Biochemist: The target is RNA 2',3'-cyclic phosphodiesterase from Acidimicrobiales.

Target sequence: MARAFISAPLDEQTKKMLLQLDRSQADVKWVEPEQWHITMQFFDAVNLEELRDRFAKIEAAQTIGVLGPRVTQFGDRHLVVPVQGLSRLAENVRQSTGRLAPKQQLPFVGHITLGRTKSDIVPNLAGATVQGNFRVERLMLMESVISSTGATHTLVDSTSLIPLDVSAHSNDI

Starting minibinder: MKSYAKFILKIALDYLEFYYERNKDDPEKVKKYKKLVKKLKRFKKKGPTPEEALKLYDEIFEELQ

The predicted pose of the binder on its target:
């Protein structure tokens, strides 16, 4: 049994934009930029070979993630960038991996974790404006190994999403 | 799980405020903003579950596309 998750990576332009955020506050444990991602589905204890077989069969369209609009504190311990637009992709992932996911879990809300704090710390970045969008073109299957020094993430597999011919023209927004 | 529902509604409110700032010179879009803020405030008073909060969040995001 392994701890695993399926993630959506950021594109390079989005990563460059987020790197401009001031991450100098010493009492925040900042996530390394190479680790920035959106968790689409988490698995707390899973047969990794069974999960990999289901992951390889995911068929979903490429999707646009919309950042922000503000860096947000979640649960007194997490500093995140919300990402809108990924709910249908997350539902497809959940349906494709079905019974392997935890029986009780919170509904999906897309976000990128920037850092973690103790509960009495107020991050300076909370409320900062963040705007942009990016295309999710692939998913990553990651194994997570917990040690006394933290979590290590290992790439197990990746899969490409189906390109969309997204019309440049939509109705009124 | 009141803190998760609160997190969801905070994101929705921030998105609505940003929509207003970008569109405050367009009376039709200001009208849409005011309608959705009123809906969100009524909904928040009900003490929604995370699932209920997410449903409203998705409606707001799609309506503001």
């Amino acid at each position: 049994m392994a701890r695993a998750f399926i993630s959506a990576p950021l594109d390079e332009q989005t990563k460059k934009m987020l790197l401009q955020l001031d991450r100098s506050q010493a009492d925040v444990k900042w996530v390394e930029p190479e680790q920035w991602h959106i968790t689409m589905q988490f698995f707390d204890a899973v047969n990794l070979e069974e999960l990999r077989d289901r992951f390889a069969k995911i068929e979903a369209a490429q999707t646009i993630g919309v950042l922000g609009p503000r860096v947000t504190q979640f649960g007194d311990r997490h500093l995140v960038v919300p990402v809108q637009g990924l709910s249908r992709l997350a539902e497809n992932v959940r349906q494709s991996t079905g019974r392997l996911a935890p029986k009780q879990q919170l509904p999906f809300v897309g976000h990128i974790t920037l850092g973690r704090t103790k509960s009495d710390i107020v991050p300076n970045l909370a409320g900062a404006t963040v705007q942009g969008n990016f295309r999710v073109e692939r998913l990553m299957l990651m194994e997570s190994v917990i040690s006394s020094t933290g979590a290590t993430h290992t790439l197990v597999d990746s899969t490409s999403l189906i390109p969309l011919d997204v019309s440049a023209h939509s109705n009124d927004i | 799980m009141k803190s998760y529902a609160k997190f969801i509604l905070k994101i929705a409110l921030d998105y609505l405020e940003f929509y207003y700032e970008r569109n405050k010179d367009d009376p039709e879009k200001v009208k849409k903003y005011k309608k959705l803020v009123k809906k969100l405030k009524r909904f928040k008073k009900k003490g929604p579950t995370p699932e209920e909060a997410l449903k409203l969040y998705d409606e707001i995001f799609e309506e503001l596309q």

Structural biologist: All the structures and binding changes here are computed predictions, not laboratory measurements.

Biochemist: What does K10N/I11T do in the binder's first helix?

Structural biologist: Predicted binding is weaker. Lys10 only grazes target Thr72, and asparagine finds no lasting partner. Thr11 still rests on target Pro82, but offers it less nonpolar surface than isoleucine. That may be the cost, though the substitutions cannot be separated. The starting design remains the parent.

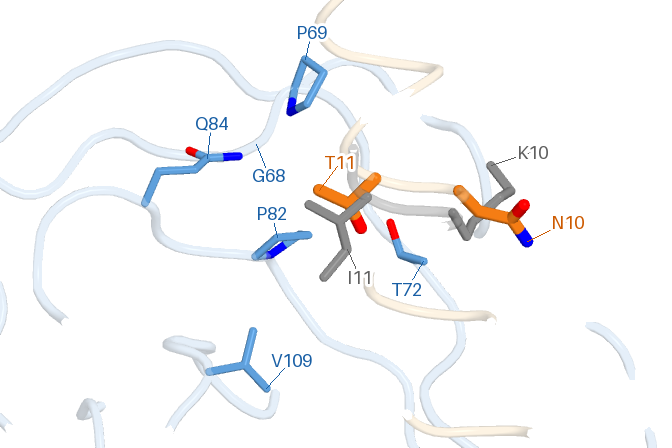
K10N/I11T near target Thr72 and Pro82, with old side chains gray, new ones orange and target residues blue. Dashes in these pictures mark polar contacts in a single prediction; the text follows the consensus of the predictions, so the two can differ.

Biochemist: What about D14E, further along that helix?

Structural biologist: It ranks worse. Asp14 lies against Pro69 and Arg70 in a target loop, whereas glutamate keeps only Pro69, although binder Lys10 settles against target Thr72. The charge is unchanged, so the longer side chain probably fits less well beside the arginine.

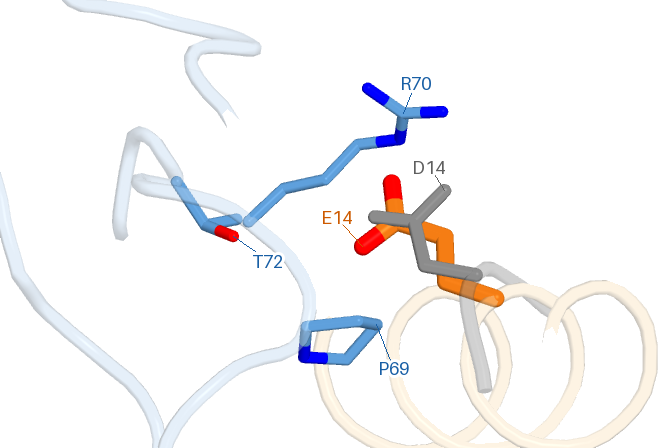
D14E with target Pro69, Arg70 and Thr72.

Biochemist: And L54D, in the third helix?

Structural biologist: This is predicted to impair binding severely. Both leucine and aspartate touch target Pro107, and binder Pro50 gains target Leu106. The likely trouble is chemical: a carboxylate against a proline ring gives up water without getting a polar partner in return.

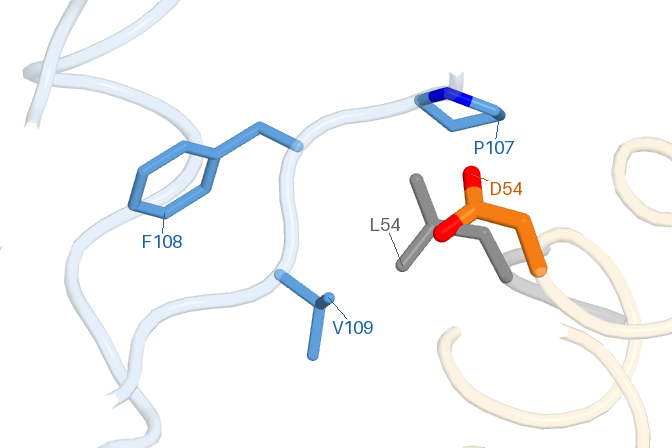
L54D with target Pro107, Phe108 and Val109.

Biochemist: How does S3K fare, near the binder's N-terminus?

Structural biologist: Its rank is about the same. Ser3 has no consistent contact, while lysine reaches target Asp76 and forms a salt bridge. Such pairs often bring little when water competes for both charges, which may apply here. Ser3 stays.

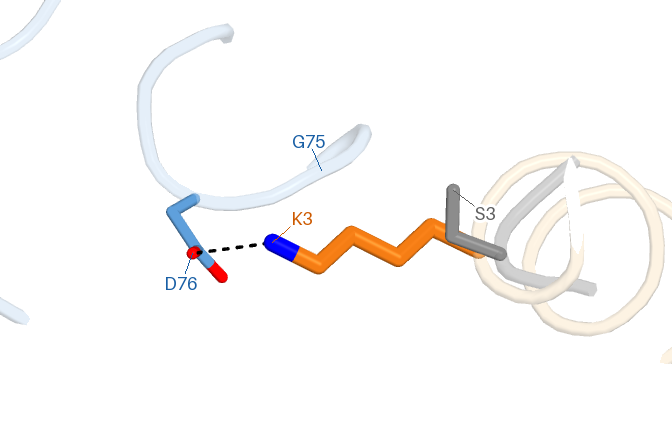
S3K with target Gly75 and Asp76.

Biochemist: I8V removes a single carbon from a first-helix side chain. What happens?

Structural biologist: Predicted binding is stronger. Valine keeps isoleucine's contact with target Val109. Around it, binder Phe7 gains target Pro82, binder Tyr15 gains target Gln84, and binder Pro50 gains target Leu106, while binder Tyr4 loses target Phe74. A smaller nonpolar group may let the helices settle more comfortably. This variant becomes the parent.

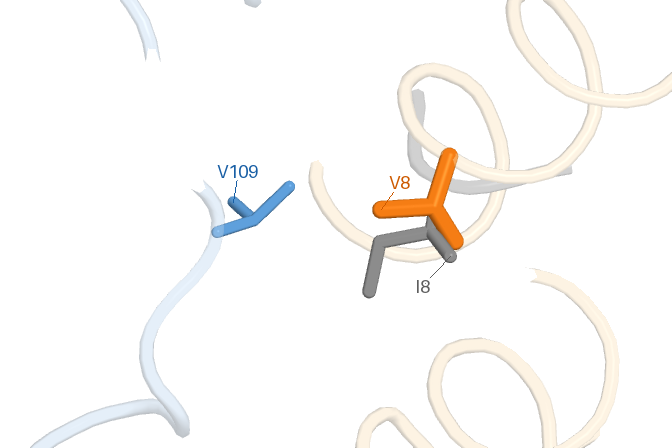
I8V with target Val109.

Biochemist: What comes of Y4D/E63L on that parent?

Structural biologist: It ranks far worse, and the binder can no longer be placed with confidence. In the parent, Tyr4 lies against target Leu106, Pro107 and Val109 and hydrogen-bonds to the Pro107 backbone, while Glu63 has no regular partner. Putting a charge in place of the ring is the natural suspect, but this pair does not isolate it.

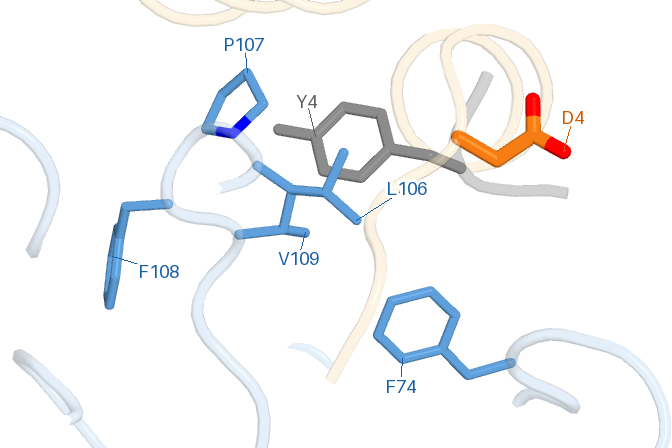
Y4D with target Phe74, Leu106, Pro107 and Val109.

Biochemist: How about F18Y/E62D, in the first and third helices?

Structural biologist: The calculation disfavors it. Phe18 touches target Pro69, Arg70, Thr129 and Gln131, of which tyrosine keeps Pro69 and Gln131. Binder Asp14 also loses its salt bridge to target Arg70, and binder Phe7 and Tyr15 give up their recent gains. Neither acid at position 62 holds a contact, so the added hydroxyl may be disturbing the fit, though I cannot exclude E62D.

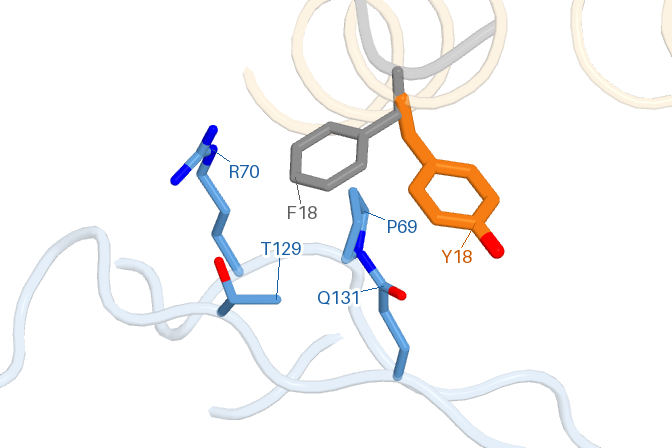
F18Y with target Pro69, Arg70, Thr129 and Gln131.

Biochemist: What is the result of F7L/F61S, which replaces two aromatic rings?

Structural biologist: Predicted binding is much weaker, and the binder docks differently. In the parent, Phe7 covers target Thr72, Phe74, Val80, Pro82 and Val109, while Phe61, in the third helix, rests on target Gln84. Now Leu7 sits at Gln84 and Ser61 just brushes Thr72. The rings together seem to help set the binder's orientation.

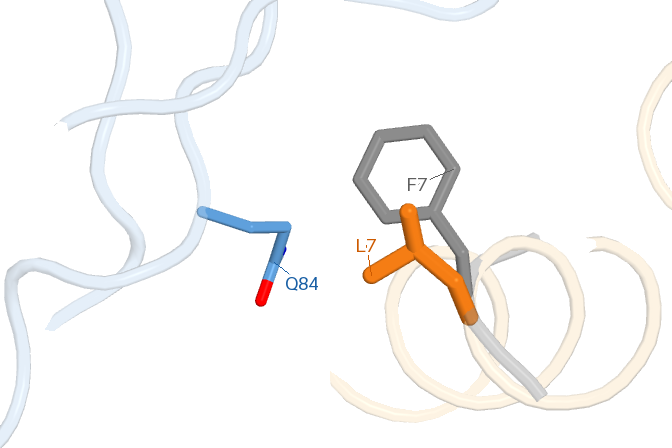
F7L with target Gln84, the old binder laid onto the new pose.

Biochemist: And E51L, early in the third helix?

Structural biologist: The calculation is essentially indifferent. Glu51 leans on target Pro107, but leucine hardly reaches it, and binder Pro50 loses that contact too. Extra hydrophobicity probably brings little when it has so little to cover. The parent keeps Glu51.

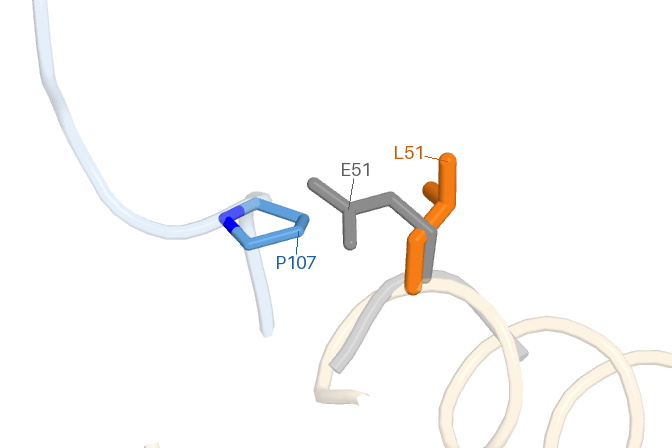
E51L with target Pro107.

Biochemist: What does Y4N do?

Structural biologist: It is predicted to weaken binding. Asparagine touches target Phe74 and Leu106, but lacks tyrosine's contacts with Pro107 and Val109 and its backbone hydrogen bond. Binder Pro50 also comes away from target Leu106. A short polar group apparently cannot replace a ring that both covers nonpolar surface and reaches the backbone, which fits the Y4D/E63L result.

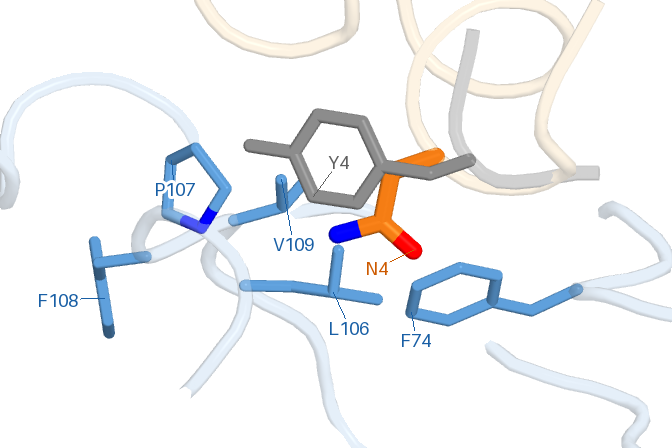
Y4N with target Phe74, Leu106, Pro107 and Val109.

Biochemist: How does I11L compare with the parent?

Structural biologist: It ranks about level and is not kept. Leucine retains target Pro82 and adds Thr72. Among other shifts, binder Asp58 hydrogen-bonds to target Ser87, but binder Phe7 loses target Val80 and Pro82, and binder Val8 loses target Val109. Gains and losses may cancel, with either aliphatic shape serving at position 11.

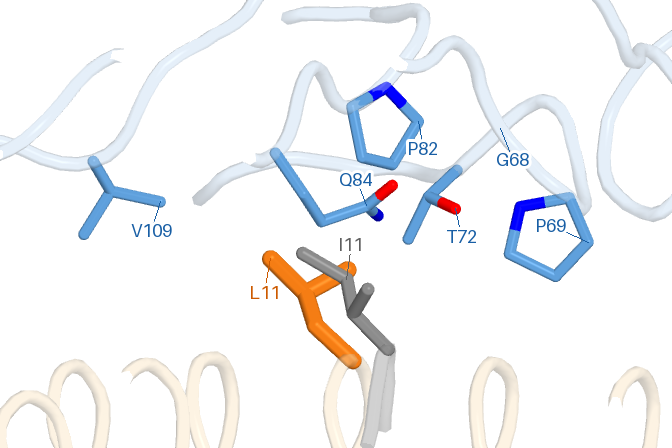
I11L with target Thr72, Pro82 and Val109.

Biochemist: And F7L by itself?

Structural biologist: That is strongly disfavored by the calculation. Of the patch phenylalanine covers on the target's strands, leucine reaches only Phe74. Binder Val8, Asp14 and Tyr15 lose interactions too, although binder Asp58 bonds to target Ser87. So F7L is costly even without F61S, and I infer that this patch needs a broad ring, with hydrophobicity alone being insufficient.

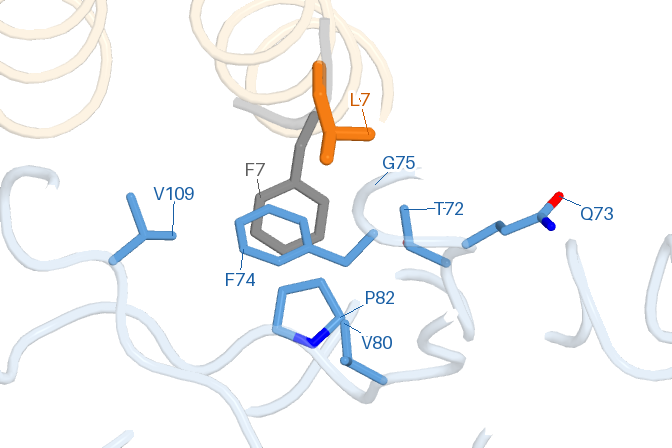
F7L with target Thr72, Phe74, Val80, Pro82 and Val109.

Biochemist: Y15F takes a hydroxyl off the first helix. Does that matter?

Structural biologist: Predicted binding is practically unchanged. Tyrosine rests on target Gln84, and phenylalanine does the same while also touching Pro69. The hydroxyl appears dispensable, but removing it offers no advantage, so Tyr15 remains.

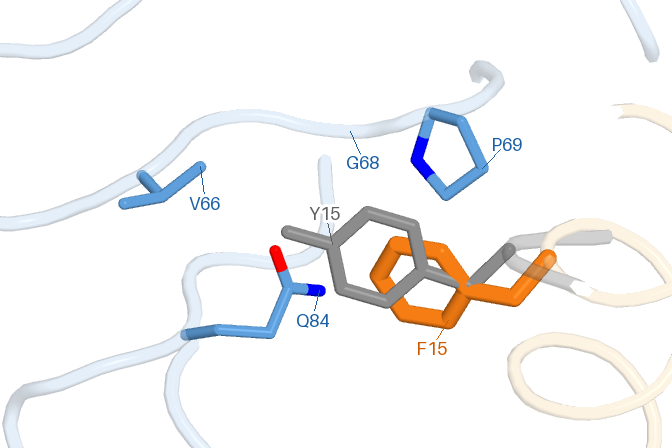
Y15F with target Pro69 and Gln84.

Biochemist: What happens with D14N/E63R?

Structural biologist: This variant ranks worse. Asn14 still lies against target Pro69 and Arg70, but the neutral amide cannot make aspartate's salt bridge to Arg70. Position 63 stays out of steady contact with either side chain. Together with D14E, this suggests that both length and charge count at position 14, though E63R may contribute.

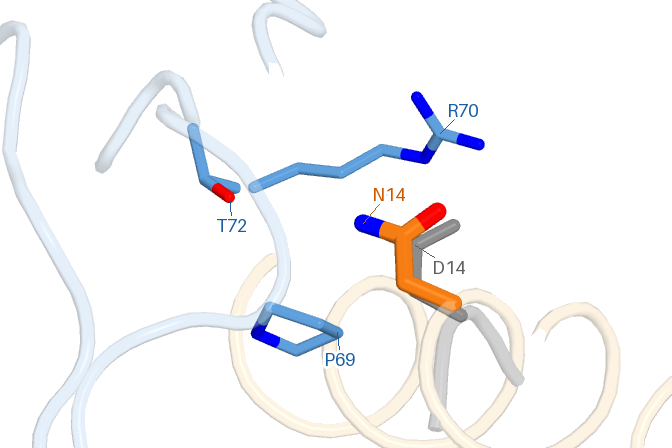
D14N with target Pro69, Arg70 and Thr72.

Biochemist: What about L54A/D58N, both in the third helix?

Structural biologist: The pair is predicted to improve binding. Alanine still touches target Pro107, and Asn58 hydrogen-bonds to Ser87 in a target helix, where the parent's Asp58 has no stable contact. Binder Ile11 gains target Thr72, while binder Phe7 loses target Pro82. The Asp14 salt bridge and Phe18's contact with target Arg70 also go, so neither is indispensable. I cannot divide the credit from this variant alone, but it is the new parent.

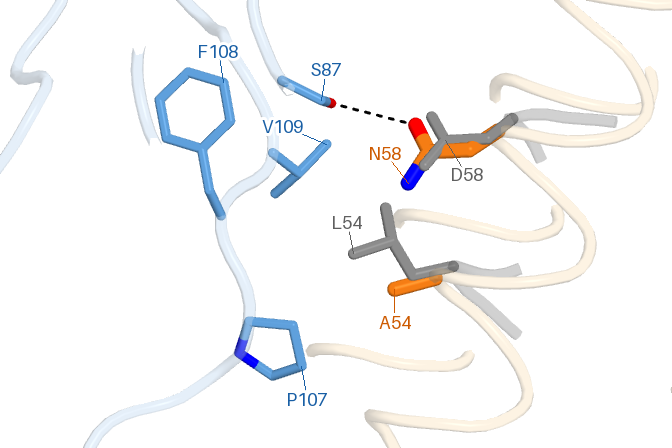
L54A/D58N with target Ser87, Pro107 and Val109.

Biochemist: How does Y57A fare, between those positions?

Structural biologist: There is no appreciable change in rank. Tyr57 hydrogen-bonds to target Gln84 and lies against both it and Val109, and alanine keeps none of this. Binder Ile11 shifts from target Thr72 to Gln84, which might compensate, but the contacts do not really explain so little effect. Tyr57 is retained.

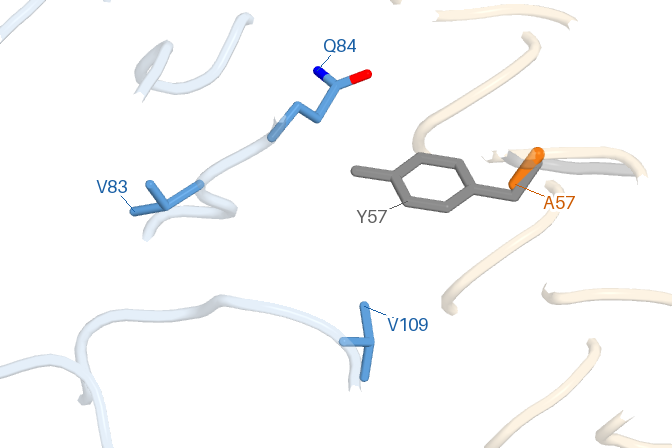
Y57A with target Val83, Gln84 and Val109.

Biochemist: And F7R/P50V?

Structural biologist: Predicted binding is weaker. Arg7 touches target Gln73 and Phe74, leaving Thr72, Val80 and Val109. At the start of the third helix, Val50 keeps proline's contact with target Pro107 but loses Leu106. Binder Val8 and Ile11 reach target Phe74, while binder Tyr4 loses target Val109 and the Asn58 hydrogen bond disappears. Arginine probably suits this largely nonpolar patch poorly, though P50V may share the blame.

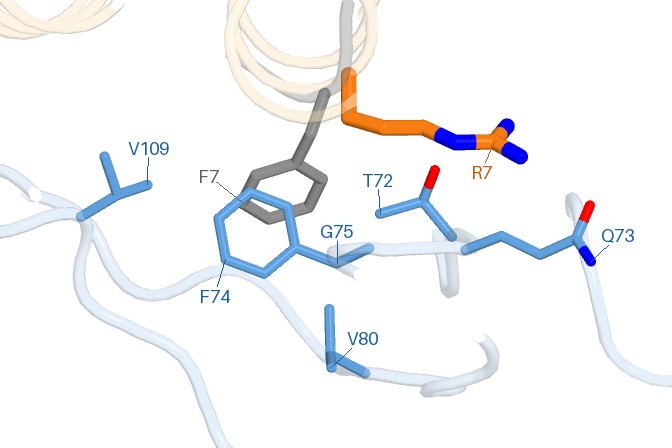
F7R with target Thr72, Gln73, Phe74, Val80 and Val109.

Biochemist: What does N58D do, restoring the original aspartate?

Structural biologist: It is favored by the calculation and carried forward. Both side chains hydrogen-bond to target Ser87, and binder Phe7 loses target Val109. A carboxylate may be the better acceptor, though the contacts do not settle that. This variant also differs from the I8V parent only by L54A, so alanine accounts for the gain over that design. Given L54D, position 54 seems to prefer something both small and nonpolar.

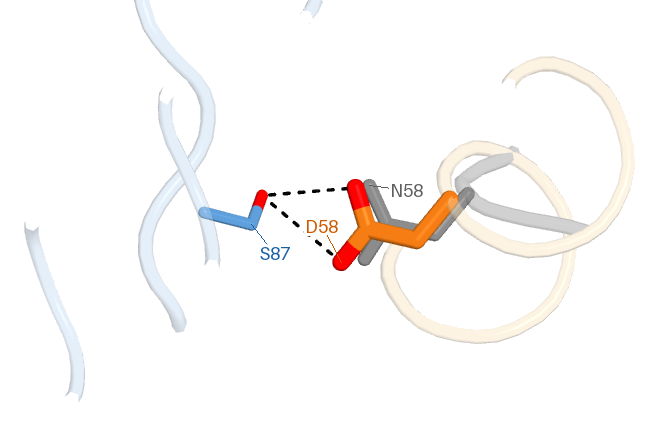
N58D with target Ser87.

Biochemist: Which design is best overall?

Structural biologist: That last variant, which is the starting design with I8V/L54A. It ranks far better than the start, and its interface is confidently predicted.

Final sequence: MKSYAKFVLKIALDYLEFYYERNKDDPEKVKKYKKLVKKLKRFKKKGPTPEEAAKLYDEIFEELQ

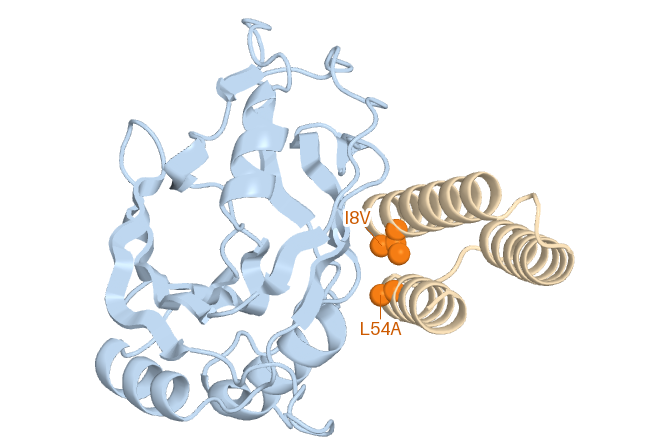
The final complex, with the target pale blue, the binder pale orange and side chains that differ from the start as orange spheres.

Biochemist: So what does this target want from a binder?

Structural biologist: The predictions favor aromatic rings on the first helix with compact nonpolar residues nearby. Binder Phe7 covers target Thr72, Phe74 and Val80, while binder Tyr4 lies along the target loop around Pro107 and bonds to its backbone. Valine at position 8 and alanine at 54 do better than the larger originals. Position 11 takes isoleucine or leucine against target Pro82, and position 15 takes tyrosine or phenylalanine against target Gln84.

Aspartate is preferred at position 14, beside target Pro69, and at 58, bonding to target Ser87. Binder Phe18 and Phe61 look worth keeping, although each changes only in a pair. Binder Glu62 forms a salt bridge with target Arg88 in the final model, but its value is not isolated.

The predictions argue against replacing the rings at positions 4 and 7, putting an acid at 54, or lengthening the one at 14. They give no reward for an extra salt bridge from position 3 or a hydrophobic residue at 51.